The target is bacterial acyl carrier protein.

Target sequence: MTDTTVGRVSEVVAHVLELDVRTLDADTRLFGALPELDSLAVLELIAALEDRFGFVFDPDDVSGDAFESIGTLAALVDSRL

Starting nanobody, numbered sequentially along the chain: QVQLQESGGGLVQAGGSLRLSCAASERILFKAIVGWYRQAPGKEREFVATINVLDGTDYADSVKGRFTISRDNAKNTVYLQMNSLKPEDTAVYYCAALLYRGGRTYEYWGQGTQVTVSS

The structures are computed rather than measured, as is each verdict on whether a swap strengthens, weakens or maintains binding.

## Mutant 1: F30M+N52R

Q: What does F30M+N52R, spanning CDR1 and CDR2, do to the starting nanobody?

A: Predicted affinity falls. Binder F30 rests against target F57, D58, P59 and V62, while N52 hydrogen-bonds to target S39. The mutant docks differently: M30 has no lasting partner, and R52 meets target D65 and forms a salt bridge with E68. That bridge apparently cannot make up for the lost contacts, and the start remains the current lead.

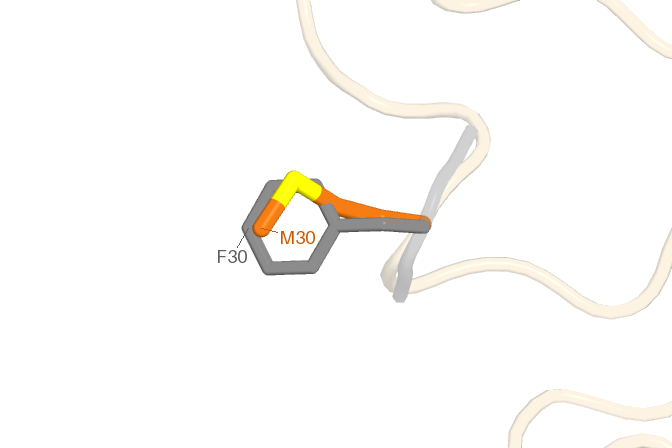
F30M is shown with the old binder laid onto the new pose, the old side chain gray and the new one orange; target residues, blue in other close-ups, are too distant to draw. Only one of the repeated predictions is pictured each time, with dashes for its possible hydrogen bonds; the description keeps to bonds found in a majority of the models.

## Mutant 2: F30H+Y100R

Q: Can F30H+Y100R put more polar side chains into CDR1 and CDR3?

A: The calculation strongly disfavors it. Binder Y100 normally lies against L43, E44 and A47 on a target helix, and F30 covers the patch around target P59. No reliable complex emerges after the swaps. Lost packing at either site could be responsible.

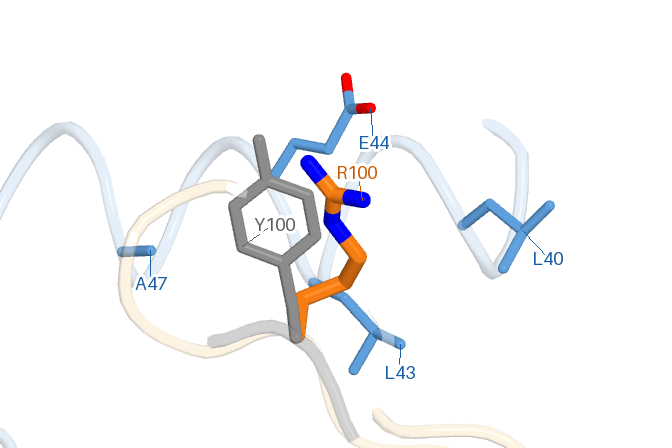
Y100R is laid onto the earlier pose beside target L40, L43, E44 and A47.

## Mutant 3: F30V

Q: How does F30V fare, keeping the position hydrophobic?

A: It is expected to be a much weaker binder, and its placement becomes uncertain. The binder's phenylalanine ring spans target F57, D58, P59 and V62. Valine is probably too short to cover that surface, so hydrophobicity alone seems insufficient.

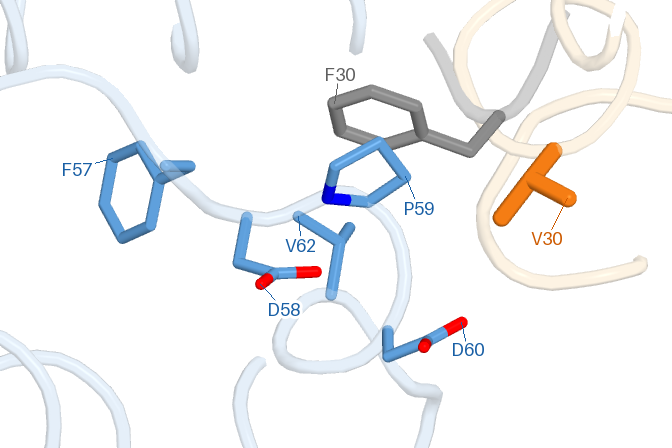
F30V appears with target F57, D58, P59, D60 and V62.

## Mutant 4: R27W

Q: What follows when R27W trades a charge in CDR1 for a large ring?

A: Predicted affinity is essentially unchanged. Binder R27 only grazes target P59, whereas W27 settles against it. Aromatic rings often pair well with proline, but this added contact brings no evident benefit, and R27 stays.

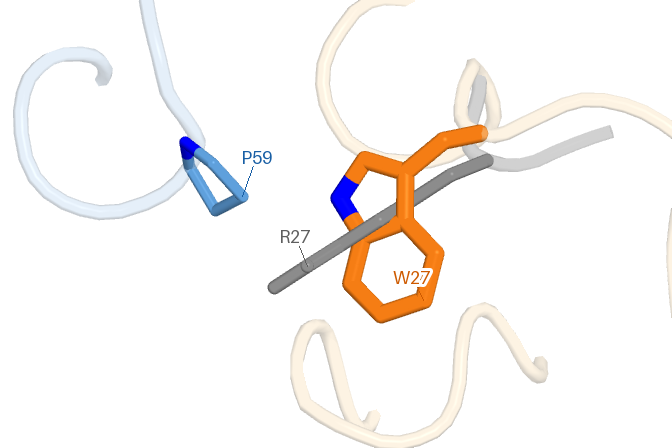
R27W is drawn next to target P59.

## Mutant 5: L98S

Q: Does L98S in CDR3 make a difference?

A: The modelled interaction gets far weaker, with no dependable binding arrangement. Binder L98 merely brushes target L40 and L43, so its target contacts do not explain the size of the loss. Perhaps leucine supports the shape of CDR3 in a way that small, polar serine cannot.

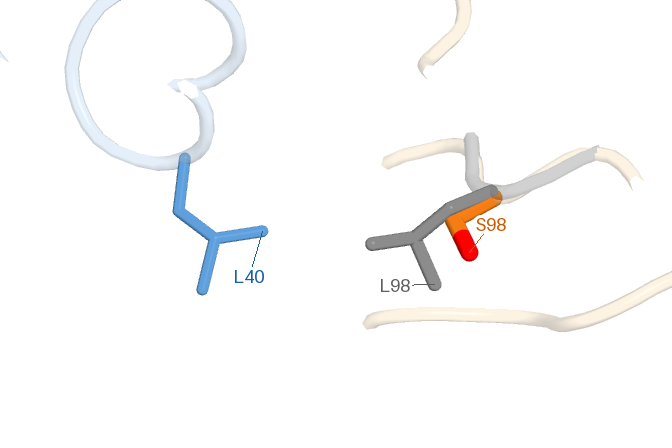
L98S is overlaid on the earlier pose near target L40.

## Mutant 6: L54N+Y100N

Q: What comes of placing asparagines in CDR2 and CDR3 with L54N+Y100N?

A: The mutant is far inferior by the score. Binder L54 nestles among target F31, V42, V62, S63 and F67, a mostly hydrophobic pocket, and Y100 covers the helix around target L43. Short polar amides seem poorly suited to either job. The docking becomes uncertain, and the two effects cannot be separated.

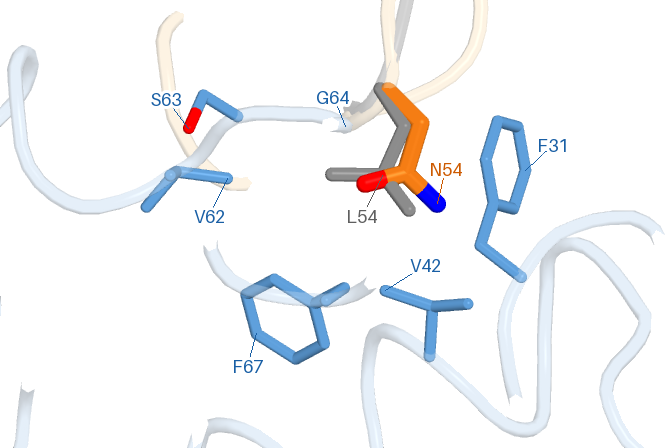
L54N is laid onto the earlier pose among target F31, V42, V62, S63, G64 and F67.

## Mutant 7: V53F

Q: How does enlarging a CDR2 side chain with V53F turn out?

A: Predicted affinity falls sharply. Binder V53 fits against target V42, L43 and V62, but the mutant finds no convincing fit. A phenyl ring likely needs more room than this spot offers.

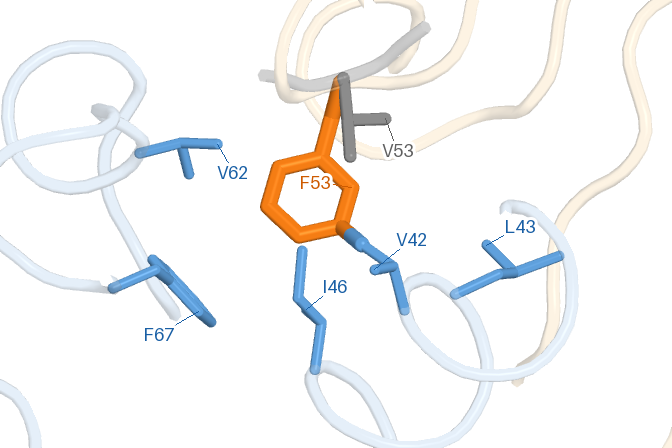
V53F is shown with target V42, L43, I46, V62 and F67.

## Mutant 8: T105V

Q: What happens when T105V replaces a hydroxyl with a methyl in CDR3?

A: The swap is heavily disfavored by the calculation, which no longer places the binder reliably. Binder T105 makes only glancing contact with target L40, too little to account for this. Its hydroxyl might help organize the loop, though that is conjecture.

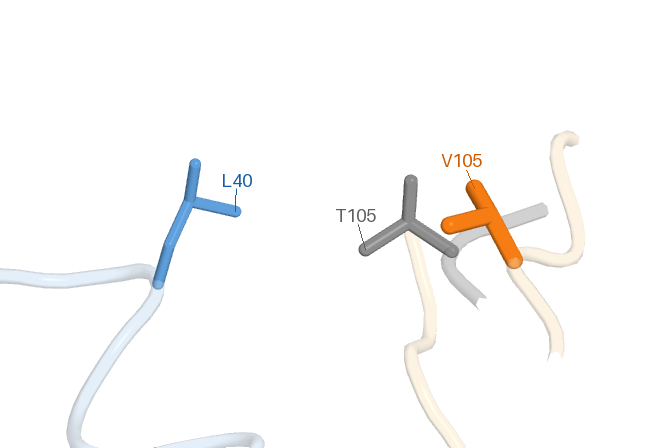
T105V is superimposed on the earlier pose beside target L40.

## Mutant 9: L54F

Q: Does an aromatic ring, introduced by L54F, suit CDR2?

A: A far weaker binder is expected, with no well-defined complex. The pocket holding binder L54 includes target F31 and F67, so another ring seems chemically compatible. Shape is the likelier problem, since phenylalanine is larger and flatter than leucine.

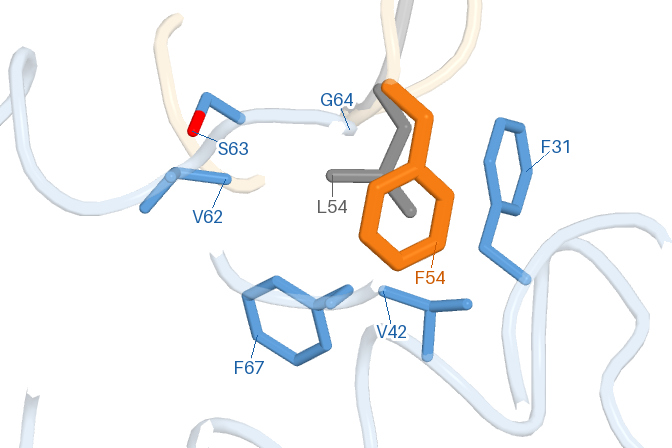
L54F is laid onto the earlier pose with target F31, V42, V62, S63, G64 and F67.

## Mutant 10: L54K

Q: And what of the flexible side chain that L54K supplies?

A: The modelled interaction becomes much weaker, and the binder's position is unresolved. In place of L54, lysine would carry a charge among target F31, V42, V62 and F67. Burying it among these nonpolar residues is probably costly.

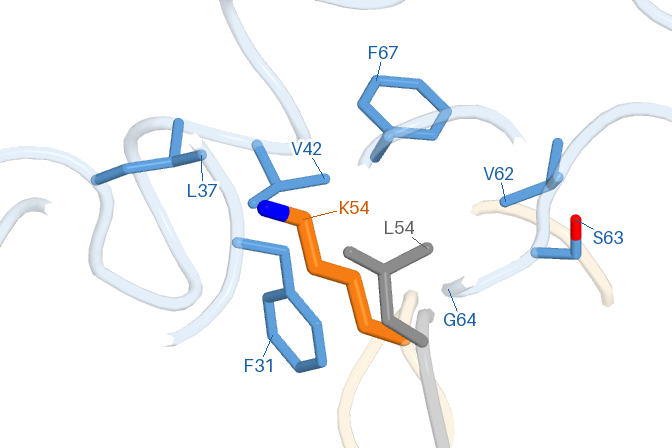
L54K is overlaid on the earlier pose amid target residues including F31, L37, V42, V62 and F67.

## Mutant 11: I33L

Q: Does it matter when I33L moves a side-chain branch in CDR1?

A: The score is about level with the current lead's. Binder I33 touches target S39 and L43, while L33 keeps only S39. Elsewhere, binder V53 gains target I46 and binder F30 loses target F57. These shifts may offset each other, and I33 is retained.

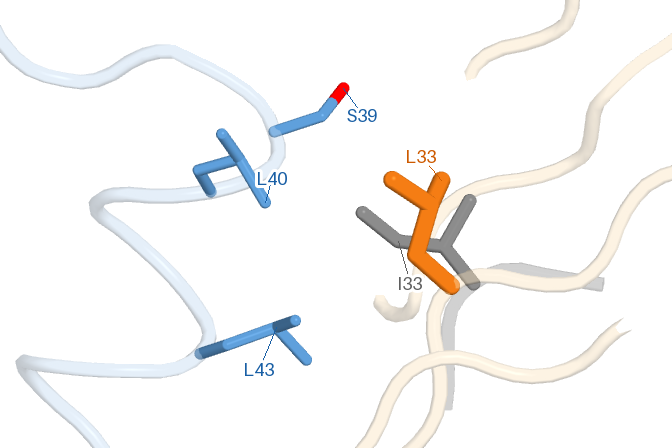
I33L appears beside target S39, L40 and L43.

## Mutant 12: N52D

Q: What is the effect of N52D, which turns a CDR2 amide into an acid?

A: Predicted affinity rises. Binder D52 keeps the hydrogen bond that N52 makes to target S39 and also sits snugly against that serine. A carboxylate is a strong hydrogen-bond acceptor and adds no bulk here, which may allow a closer fit. This mutant becomes the current lead.

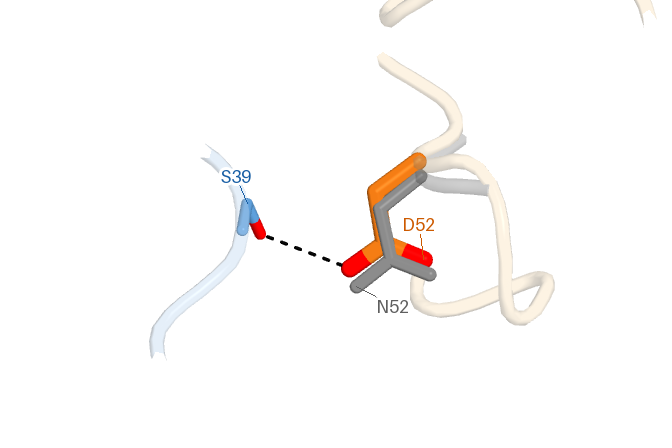
N52D is drawn with target S39.

## Mutant 13: F30I+Y100G

Q: With D52 in place, how does F30I+Y100G compare?

A: By the score it is greatly inferior, and no trustworthy pose results. Isoleucine removes the binder's ring from the patch around target F57 and P59, while glycine leaves no side chain to cover target L43, E44 and A47. Either loss, or both, could explain the drop.

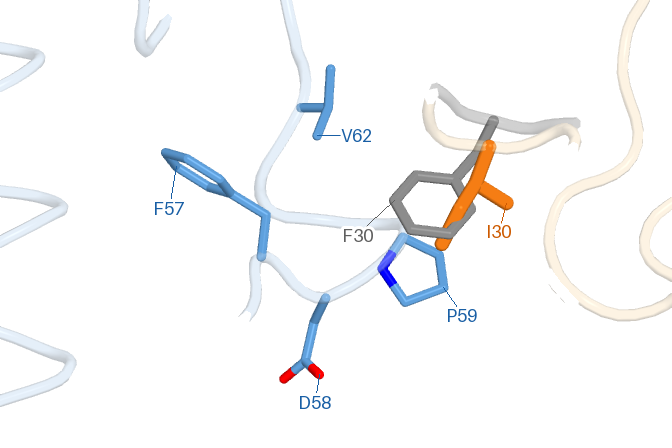
F30I is shown against target F57, D58, P59 and V62.

## Mutant 14: R27W+L54N

Q: What happens when two earlier swaps are combined as R27W+L54N?

A: Predicted affinity falls steeply, leaving the binding geometry uncertain. Binder R27 only skims target P59, whereas L54 occupies the pocket by target F31 and F67. Since R27W alone is neutral in the starting design, suspicion falls on the polar N54, although that swap is never tested alone.

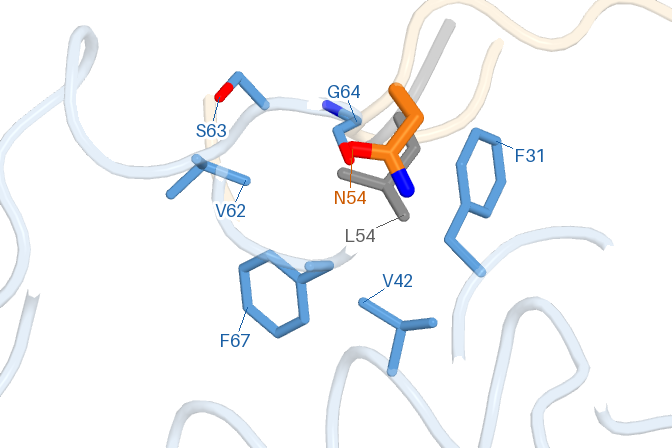
L54N is superimposed on the earlier pose with target F31, V42, V62, S63, G64 and F67.

## Mutant 15: G56I

Q: How does CDR2 respond when G56I adds a branched side chain?

A: The modelled interaction gets stronger. Binder G56 has no persistent contact with the target, but I56 reaches target F31, which also borders binder L54. It plausibly extends that hydrophobic patch. The current lead now carries N52D+G56I.

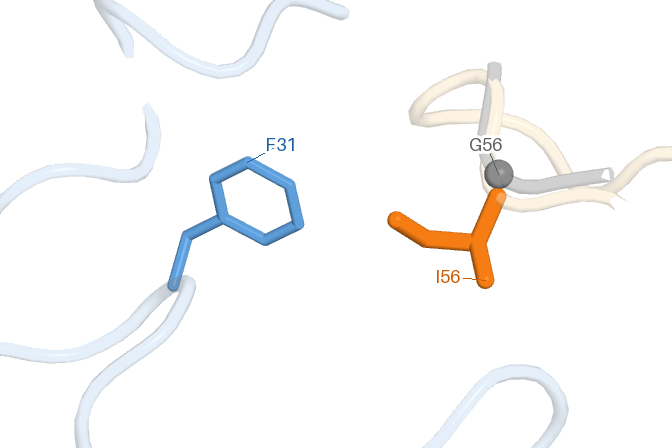
G56I appears next to target F31.

## Mutant 16: I56W

Q: What if the same position grows further with I56W?

A: The calculation disfavors it. Binder W56 leans on target F31 just as I56 does, so the contacts offer no clear explanation. The bulky indole may simply fit less comfortably, and I56 is kept.

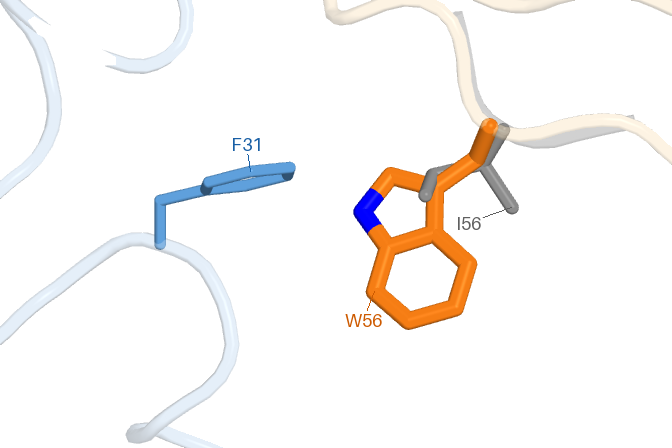
I56W is shown alongside target F31.

## Mutant 17: F30Y+V53P

Q: How does F30Y+V53P fare, adding a hydroxyl in CDR1 and a proline in CDR2?

A: It is expected to be a stronger binder. Binder Y30 preserves the ring's contacts with target F57, D58, P59 and V62 and adds a hydrogen bond to the F57 backbone. Binder P53 stays against target V42 and L43, exchanges V62 for I46, and may stiffen its loop. Neither swap is tested alone, so the gain belongs to the pair, and both join the current lead.

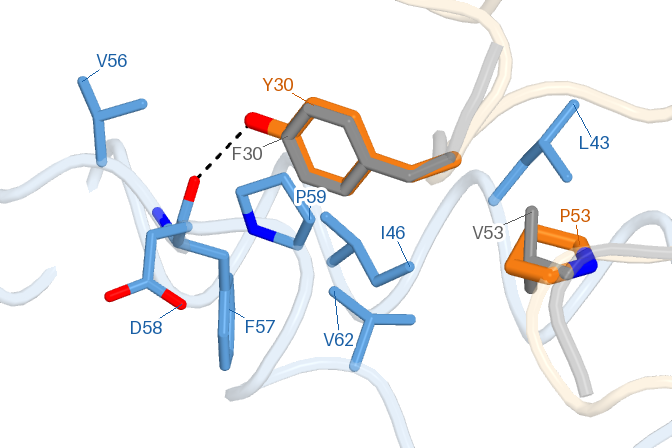
F30Y+V53P is drawn with target L43, I46, V56, F57, D58, P59 and V62.

## Mutant 18: I33R+Y100R

Q: What do the two positive charges of I33R+Y100R bring?

A: The mutant is far inferior by the score. Binder R33 keeps target L43 but trades S39 for L40, and binder R100 keeps target L43 and E44 but loses A47, with no salt bridge to E44 appearing. Binder L98 gains firmer contact with target L43. Crowding charges around the target's leucines probably outweighs that gain, and neither swap is kept.

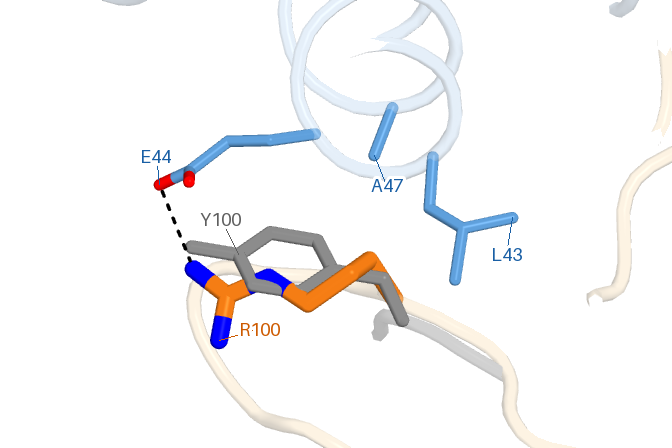
Y100R is shown beside target L43, E44 and A47.

## What the target wants

The best design carries F30Y+N52D+V53P+G56I, and its predicted affinity is far above that of the start.

Final sequence: QVQLQESGGGLVQAGGSLRLSCAASERILYKAIVGWYRQAPGKEREFVATIDPLDITDYADSVKGRFTISRDNAKNTVYLQMNSLKPEDTAVYYCAALLYRGGRTYEYWGQGTQVTVSS

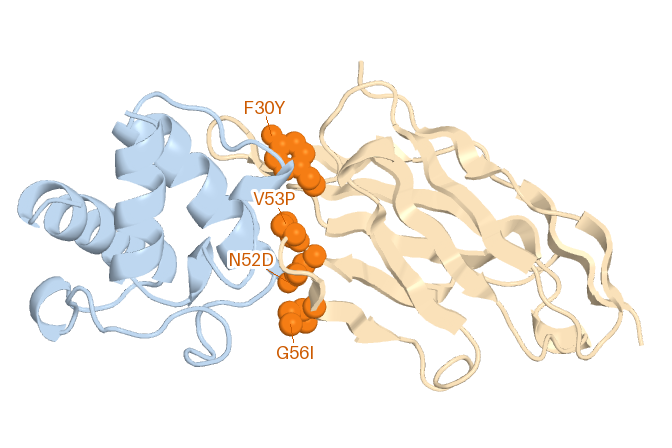
The whole final complex shows the target in pale blue and the binder in pale orange, with side chains that differ from the start as orange spheres.

The predictions favor closely sized hydrophobic side chains in CDR2. Binder L54 fills the pocket of target F31, V42, V62, S63 and F67, compact P53 meets target V42, L43 and I46, and I56 extends the cover over target F31. They also favor aromatic rings in the other loops: binder Y30 on the target's F57 to V62 stretch, and Y100 along target L43, E44 and A47. The case for Y100 is less direct, because it only ever changes alongside another residue.

Polar contacts complete the modelled interface. Binder D52 is preferred to asparagine for hydrogen bonding to target S39, and Y30 bonds to the target backbone. Binder K31 forms a salt bridge with target E50 and framework N73 rests on target P59, though neither is varied. At binder position 33, isoleucine and leucine serve about equally.

The calculations argue against shrinking binder position 30, putting a bulky aromatic at 53, 54 or 56, making 54 charged or polar, and placing arginines at 33 and 100 together. They also favor keeping binder L98 and T105, where a swap can be very costly despite only faint contact with the target.